# Reshaping a nanobody against a Bacillaceae nucleotidyltransferase domain

The surface this nanobody covered had three parts: one face of a helix near the N-terminus, a short helical turn running into a loop, and a later loop bearing an isoleucine and a tryptophan. It belonged to a nucleotidyltransferase domain-containing protein from Bacillaceae.

Target: MAEVHHREAILSKISNILRENLGDKQVTVYLFGSWAKGNIHTSSDIDIAIDHKNLPNGFLYRIRAAFEESTIPYQIDAIDLPNVDENFRNKVFREGIQWDVCKSESPLRTKH

Starting nanobody: QVQLVESGGGLVQSGDSLRLSCTASGRISSFAFMGWYRQAPGKRRELVADINVNGFTAYADSVKGRFTISRDNTKDTVYLQMNSLKPEDTAVYYCNAFKLALILDYWGKGTQVTVSS

Numbering is sequential along each chain and follows no antibody scheme. The nanobody's CDR3 lay along the target's helix (V4 to S12) and reached its W99, while CDR1 and CDR2 covered the target's A36 to G38 and E95 to I97.

Every structure, and every gain, loss or tie in binding, is a computational estimate. Each round made substitutions in the parent, the best nanobody so far.

## Round 1: N54Q

N54, in CDR2, hydrogen-bonded to the backbone of the target's E95 and G96. Where N54Q was made, predicted affinity fell steeply. Glutamine kept only the G96 bond, and the nanobody's N96 lost its bond to the target's R7. The extra methylene probably carried the amide too far to serve both backbone groups.

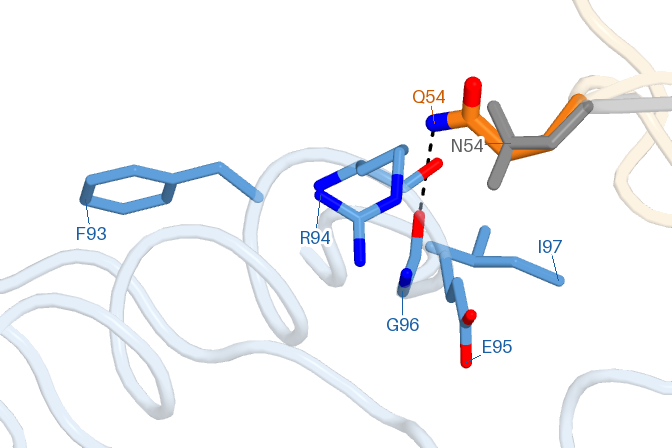
N54Q beside the target's E95 and G96, with the old side chain gray, the new one orange and target residues blue. Throughout, dashed lines are the polar contacts of just the one model drawn; the description keeps to bonds found in a majority of the models.

## Round 2: A32S, N54G, D105Q

A32, in CDR1, rested against the target's I97, and N54 held the backbone of its E95 and G96. D105, in CDR3, touched the target's V4, formed a salt bridge with R7 and bonded through its backbone to E8. In simulations, this variant was predicted to bind far less favorably than the parent. It could not be placed reliably. Losing both an amide and a charge may have hurt, but the effects could not be separated.

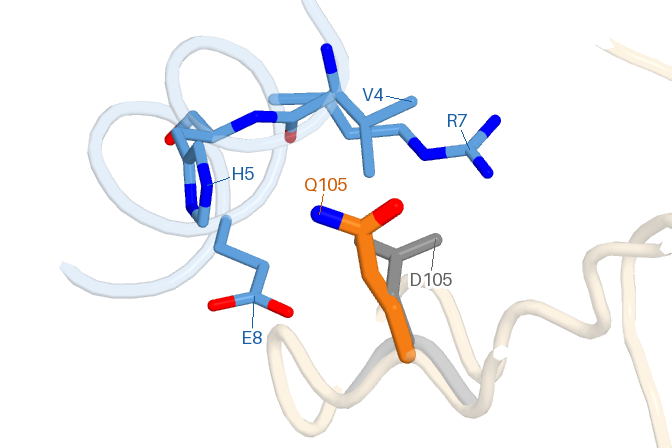
D105Q, laid onto the parent's pose, near the target's V4, R7 and E8.

## Round 3: N96G, A101S, D105F

In CDR3, N96 and D105 both engaged the target's R7, while A101 grazed the target's S104. With all three substitutions in place, the modelled binder appeared to underperform the parent. It settled differently: G96 made no lasting contact, S101 bonded to the target's R19 and D100, and F105 lay against its H5 and E8. The nanobody's D50 paired with R7, perhaps an inadequate replacement for the two lost partners.

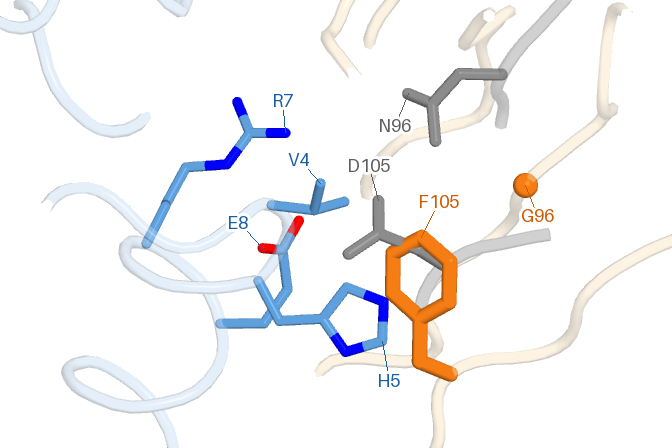
D105F and N96G beside the target's V4, H5, R7 and E8.

## Round 4: V53R

V53, in CDR2, leaned on the target's I97. V53R was computed to be strongly detrimental to binding relative to the parent. No dependable pose emerged. A long, charged side chain was plausibly a poor neighbor for this hydrophobic spot.

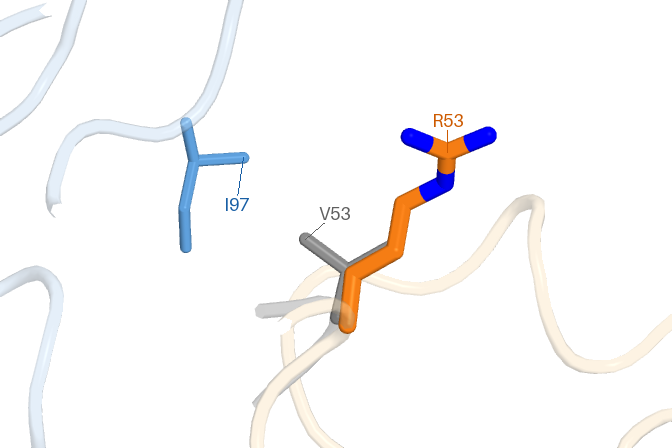
V53R, laid onto the parent's pose, beside the target's I97.

## Round 5: F33V, V53T, F56Y

F33, in CDR1, covered the target's A36, K37, G38 and I97. In CDR2, V53 also met I97, and F56 lay against the target's K37 and E95. In this binder, the three substitutions reduced predicted binding. T53 kept its contact and Y56 added a hydrogen bond to E95, but V33 only brushed the target's R7. Losing the ring at 33 was the likeliest cause, though it was not isolated.

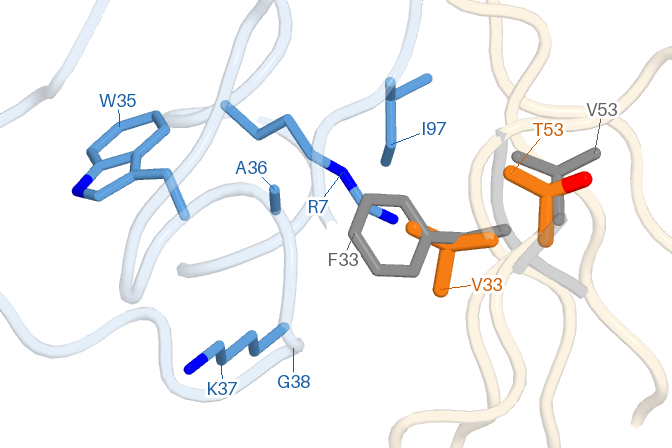
F33V and V53T near the target's R7, A36, K37, G38 and I97.

## Round 6: L104N

L104, in CDR3, only skimmed the target's E8. Given L104N, the model expected greatly diminished binding. Asparagine skimmed E8 too, while the nanobody's N96 lost its bond to the target's R7. The local contacts did not explain so large a drop.

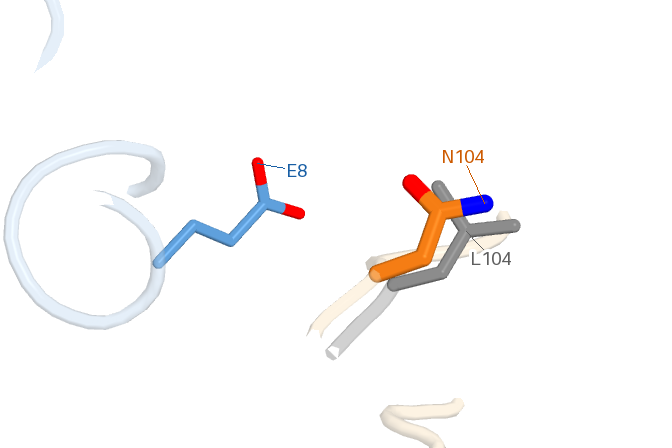
L104N beside the target's E8.

## Round 7: A58N

A58, in CDR2, sat just within reach of the target's K37, G38 and N39. Where A58N was made, predicted affinity climbed. Asparagine hydrogen-bonded to the K37 backbone and nestled against G38, apparently spanning a gap that alanine left open. This variant became the parent.

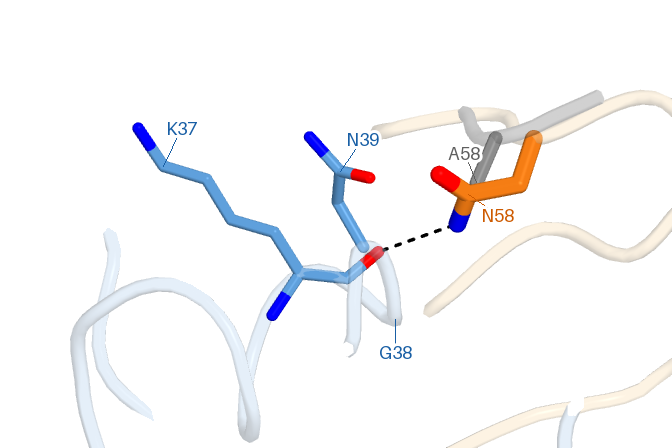
A58N beside the target's K37, G38 and N39.

## Round 8: I103L

I103, in CDR3, fitted against E8, L11 and S12 on the target's helix. In simulations, the I103L variant showed much less favorable computed binding than the parent. Leucine kept L11 and S12 but lost E8, and the nanobody's D105 lost its backbone bond to E8. Since the two residues are isomers, shape probably mattered: isoleucine branches at the β-carbon, one atom closer to the backbone than leucine.

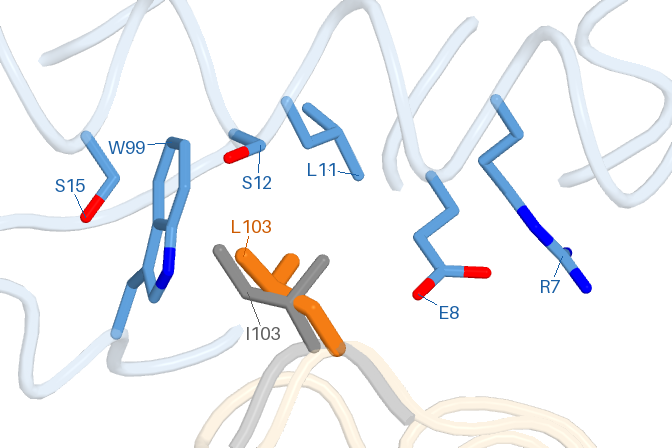
I103L against the target's E8, L11 and S12.

## Round 9: N52M, K99M, L102Q

N52, in CDR2, bonded to the backbone of the target's A36, while K99 and L102 in CDR3 had no consistent partners. With these substitutions in place, the binder appeared in the model to fall far short of the parent. Its position was uncertain. Methionine could not replace the amide's hydrogen bond, making N52M a suspect without clearing the others.

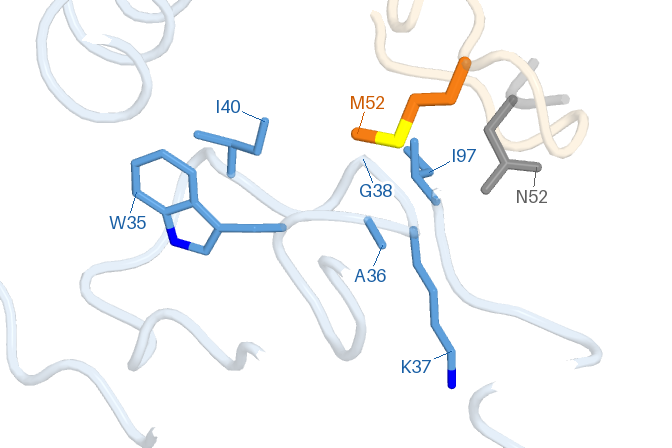
N52M near the target's W35, A36 and K37.

## Round 10: F33Y

F33 lay across the target's A36, K37 and G38. F33Y was predicted to be highly detrimental relative to the parent. Tyrosine gained a bond to the target's W35 backbone but lost K37, and the nanobody's N58 picked up the target's N39. Accommodating the hydroxyl may have cost more in packing than the new bond repaid.

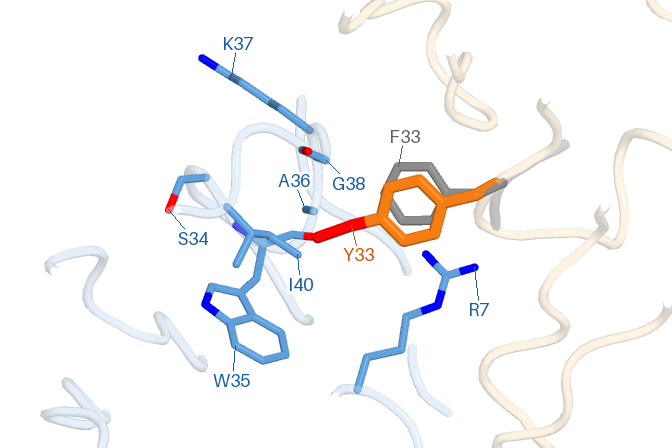
F33Y beside the target's W35, A36, K37 and G38.

## Round 11: F98V

F98, in CDR3, pressed against the target's R7 and L11. In this binder, F98V sharply reduced computed binding. Valine reached only the target's E8, and the nanobody's I103 lost both E8 and L11. New bonds, from the nanobody's D50 to R7 and from its L100 to the target's D100, did not compensate. The ring probably both covered the helix and braced its neighbors.

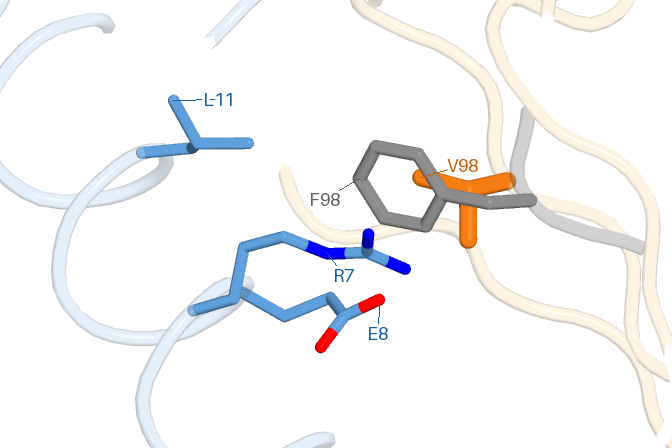
F98V near the target's R7, E8 and L11.

## Round 12: N58Y, L100I, I103S

N58 held the target's K37 and G38. In CDR3, L100 tucked against the target's L31, I97 and W99, and I103 met its helix. Given these substitutions, the model expected much weaker binding. No trustworthy arrangement was found. An amide bond and two hydrophobic fits were at stake together, so no single cause stood out.

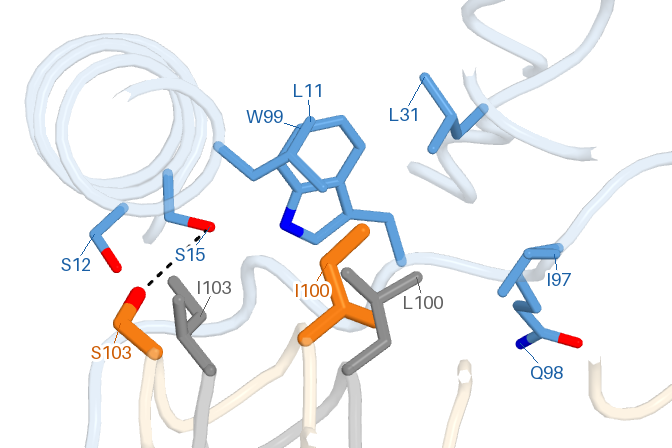
L100I and I103S near the target's L11, S12, L31, I97 and W99.

## Round 13: A32I, F33E, I103N

A32 touched the target's I97, F33 its A36 to G38, and I103 its E8, L11 and S12. Where all three were replaced, predicted affinity plunged. The complex had no convincing geometry. Putting polar groups at two packing positions may have been costly, as may the extra bulk at 32.

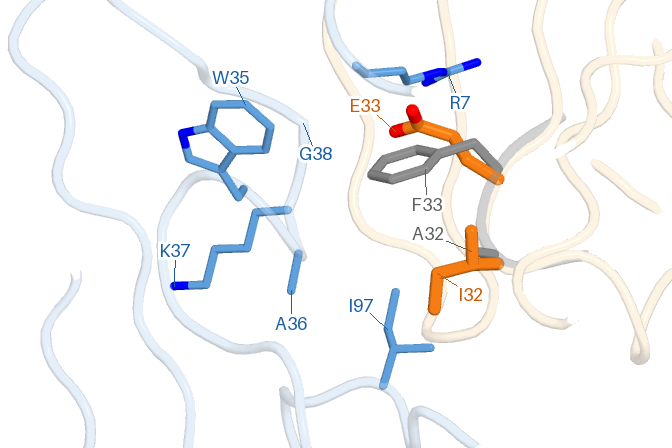
F33E and A32I, laid onto the parent's pose, near the target's A36, K37, G38 and I97.

## Round 14: F98L

F98 spanned the target's R7 and L11. In simulations, the F98L variant was predicted to bind less favorably than the parent. Leucine kept L11 and met E8, but the nanobody's D105 lost its R7 salt bridge, with D50 pairing there instead. The drop was milder than with valine, suggesting that hydrophobic reach partly made up for the ring.

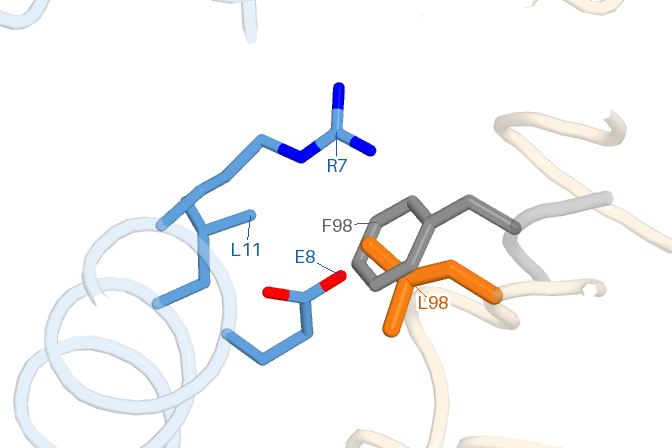
F98L beside the target's R7, E8 and L11.

## Round 15: A101V, L104N, D105V

A101 had no regular partner, L104 grazed the target's E8, and D105 engaged its V4, R7 and E8. With this trio in place, the modelled binder appeared to trail the parent badly. The nanobody repositioned, with V101 meeting the target's D100, N104 out of contact and V105 touching only E8. The lost D105 salt bridge may have contributed, but L104N had already fared poorly alone.

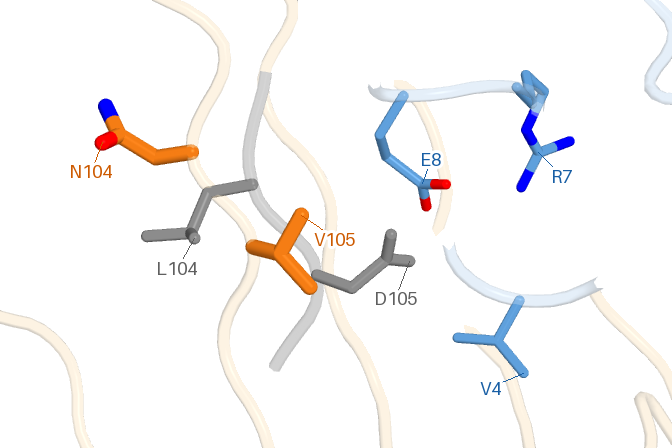
D105V and L104N near the target's V4, R7 and E8.

## Round 16: N52K, F56V, F98V

N52 bonded to the target's A36, F56 covered its K37 and E95, and F98 its R7 and L11. The combination was computed to be severely detrimental to binding. Its placement remained unresolved. F98V had been costly alone, and removing a second ring and an amide evidently offered no rescue.

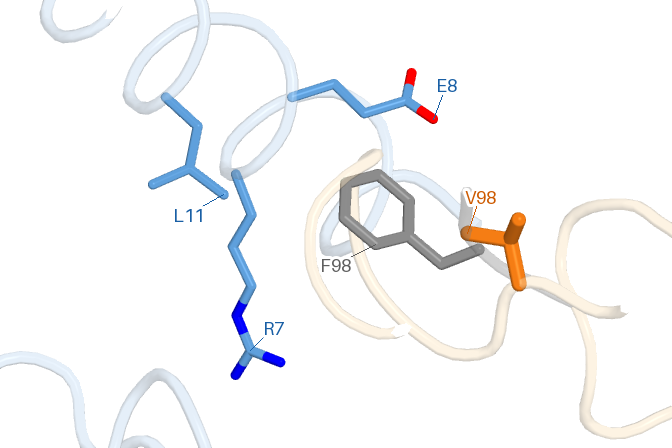
F98V near the target's R7, E8 and L11.

## Round 17: L102I, I103V, L104K

L102 made no persistent contact, I103 sat against the target's E8, L11 and S12, and L104 brushed its E8. In this binder, the three substitutions boosted predicted binding, and the variant became the parent. V103 kept all three contacts, I102 and K104 remained peripheral, and the nanobody's D105 fitted more closely against E8. Valine preserved the β-branch, and lysine may have offset the like charges of D105 and E8, but neither was tested alone.

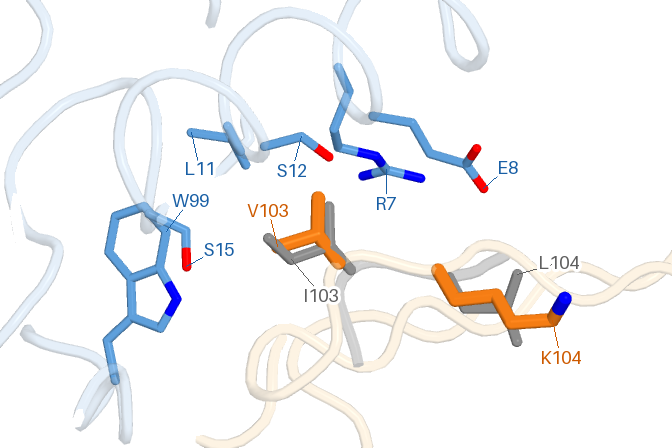
I103V and L104K beside the target's E8, L11 and S12.

## Round 18: F33S, F56G, N58D

F33, F56 and N58 all met the target's K37, with further contacts at its A36, G38 and E95. Given these substitutions, the model expected drastically diminished binding, so the parent stayed. No credible pose was obtained. Two rings were gone, and aspartate could not donate a hydrogen bond as asparagine can, which together probably loosened the hold on this turn.

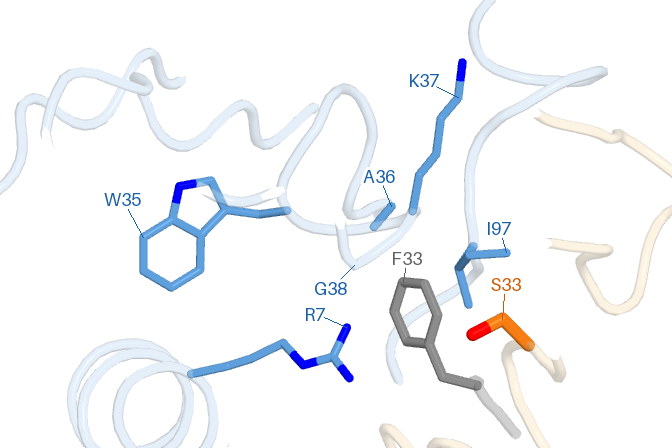
F33S near the target's A36, K37 and G38.

## What this target wants

The best design came from round 17 and carried A58N, L102I, I103V and L104K. It was predicted to bind far better than the starting nanobody, with a confidently modelled interface.

Final nanobody: QVQLVESGGGLVQSGDSLRLSCTASGRISSFAFMGWYRQAPGKRRELVADINVNGFTNYADSVKGRFTISRDNTKDTVYLQMNSLKPEDTAVYYCNAFKLAIVKDYWGKGTQVTVSS

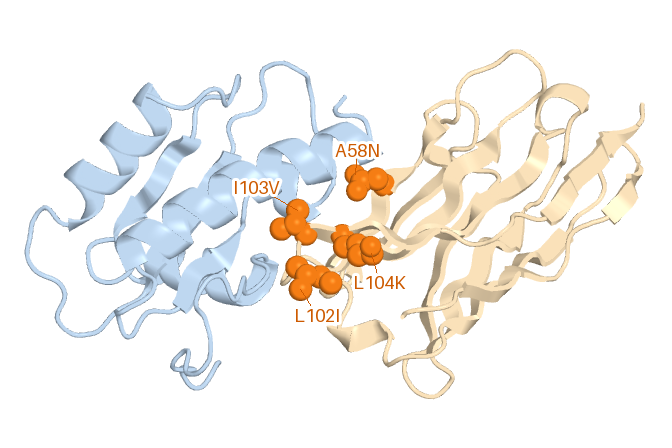
The final complex, with the target pale blue, the nanobody pale orange and side chains that differ from the start as orange spheres.

Along the target's helix, the predictions favored phenylalanine at nanobody position 98 and a β-branched hydrophobic residue at 103. They also favored keeping N96 and D105 as partners for the target's R7. The nanobody's Y37 and W107 covered the target's V4, and its L100 met L31, I97 and W99, though none of these three was varied alone.

Across the turn and later loop, the predictions favored asparagines at nanobody positions 52, 54 and 58, each bonding to the target's backbone. Phenylalanines at 33 and 56 and small hydrophobic residues at 32 and 53 supplied the packing. Single substitutions supported the choices at 33, 53, 54 and 58, while the evidence for the others came from combinations.

The predictions argued against a longer amide at 54, arginine at 53, tyrosine at 33, smaller side chains at 98, leucine at 103 and asparagine at 104. A new hydrogen bond or salt bridge generally did not pay when it came at the expense of existing packing.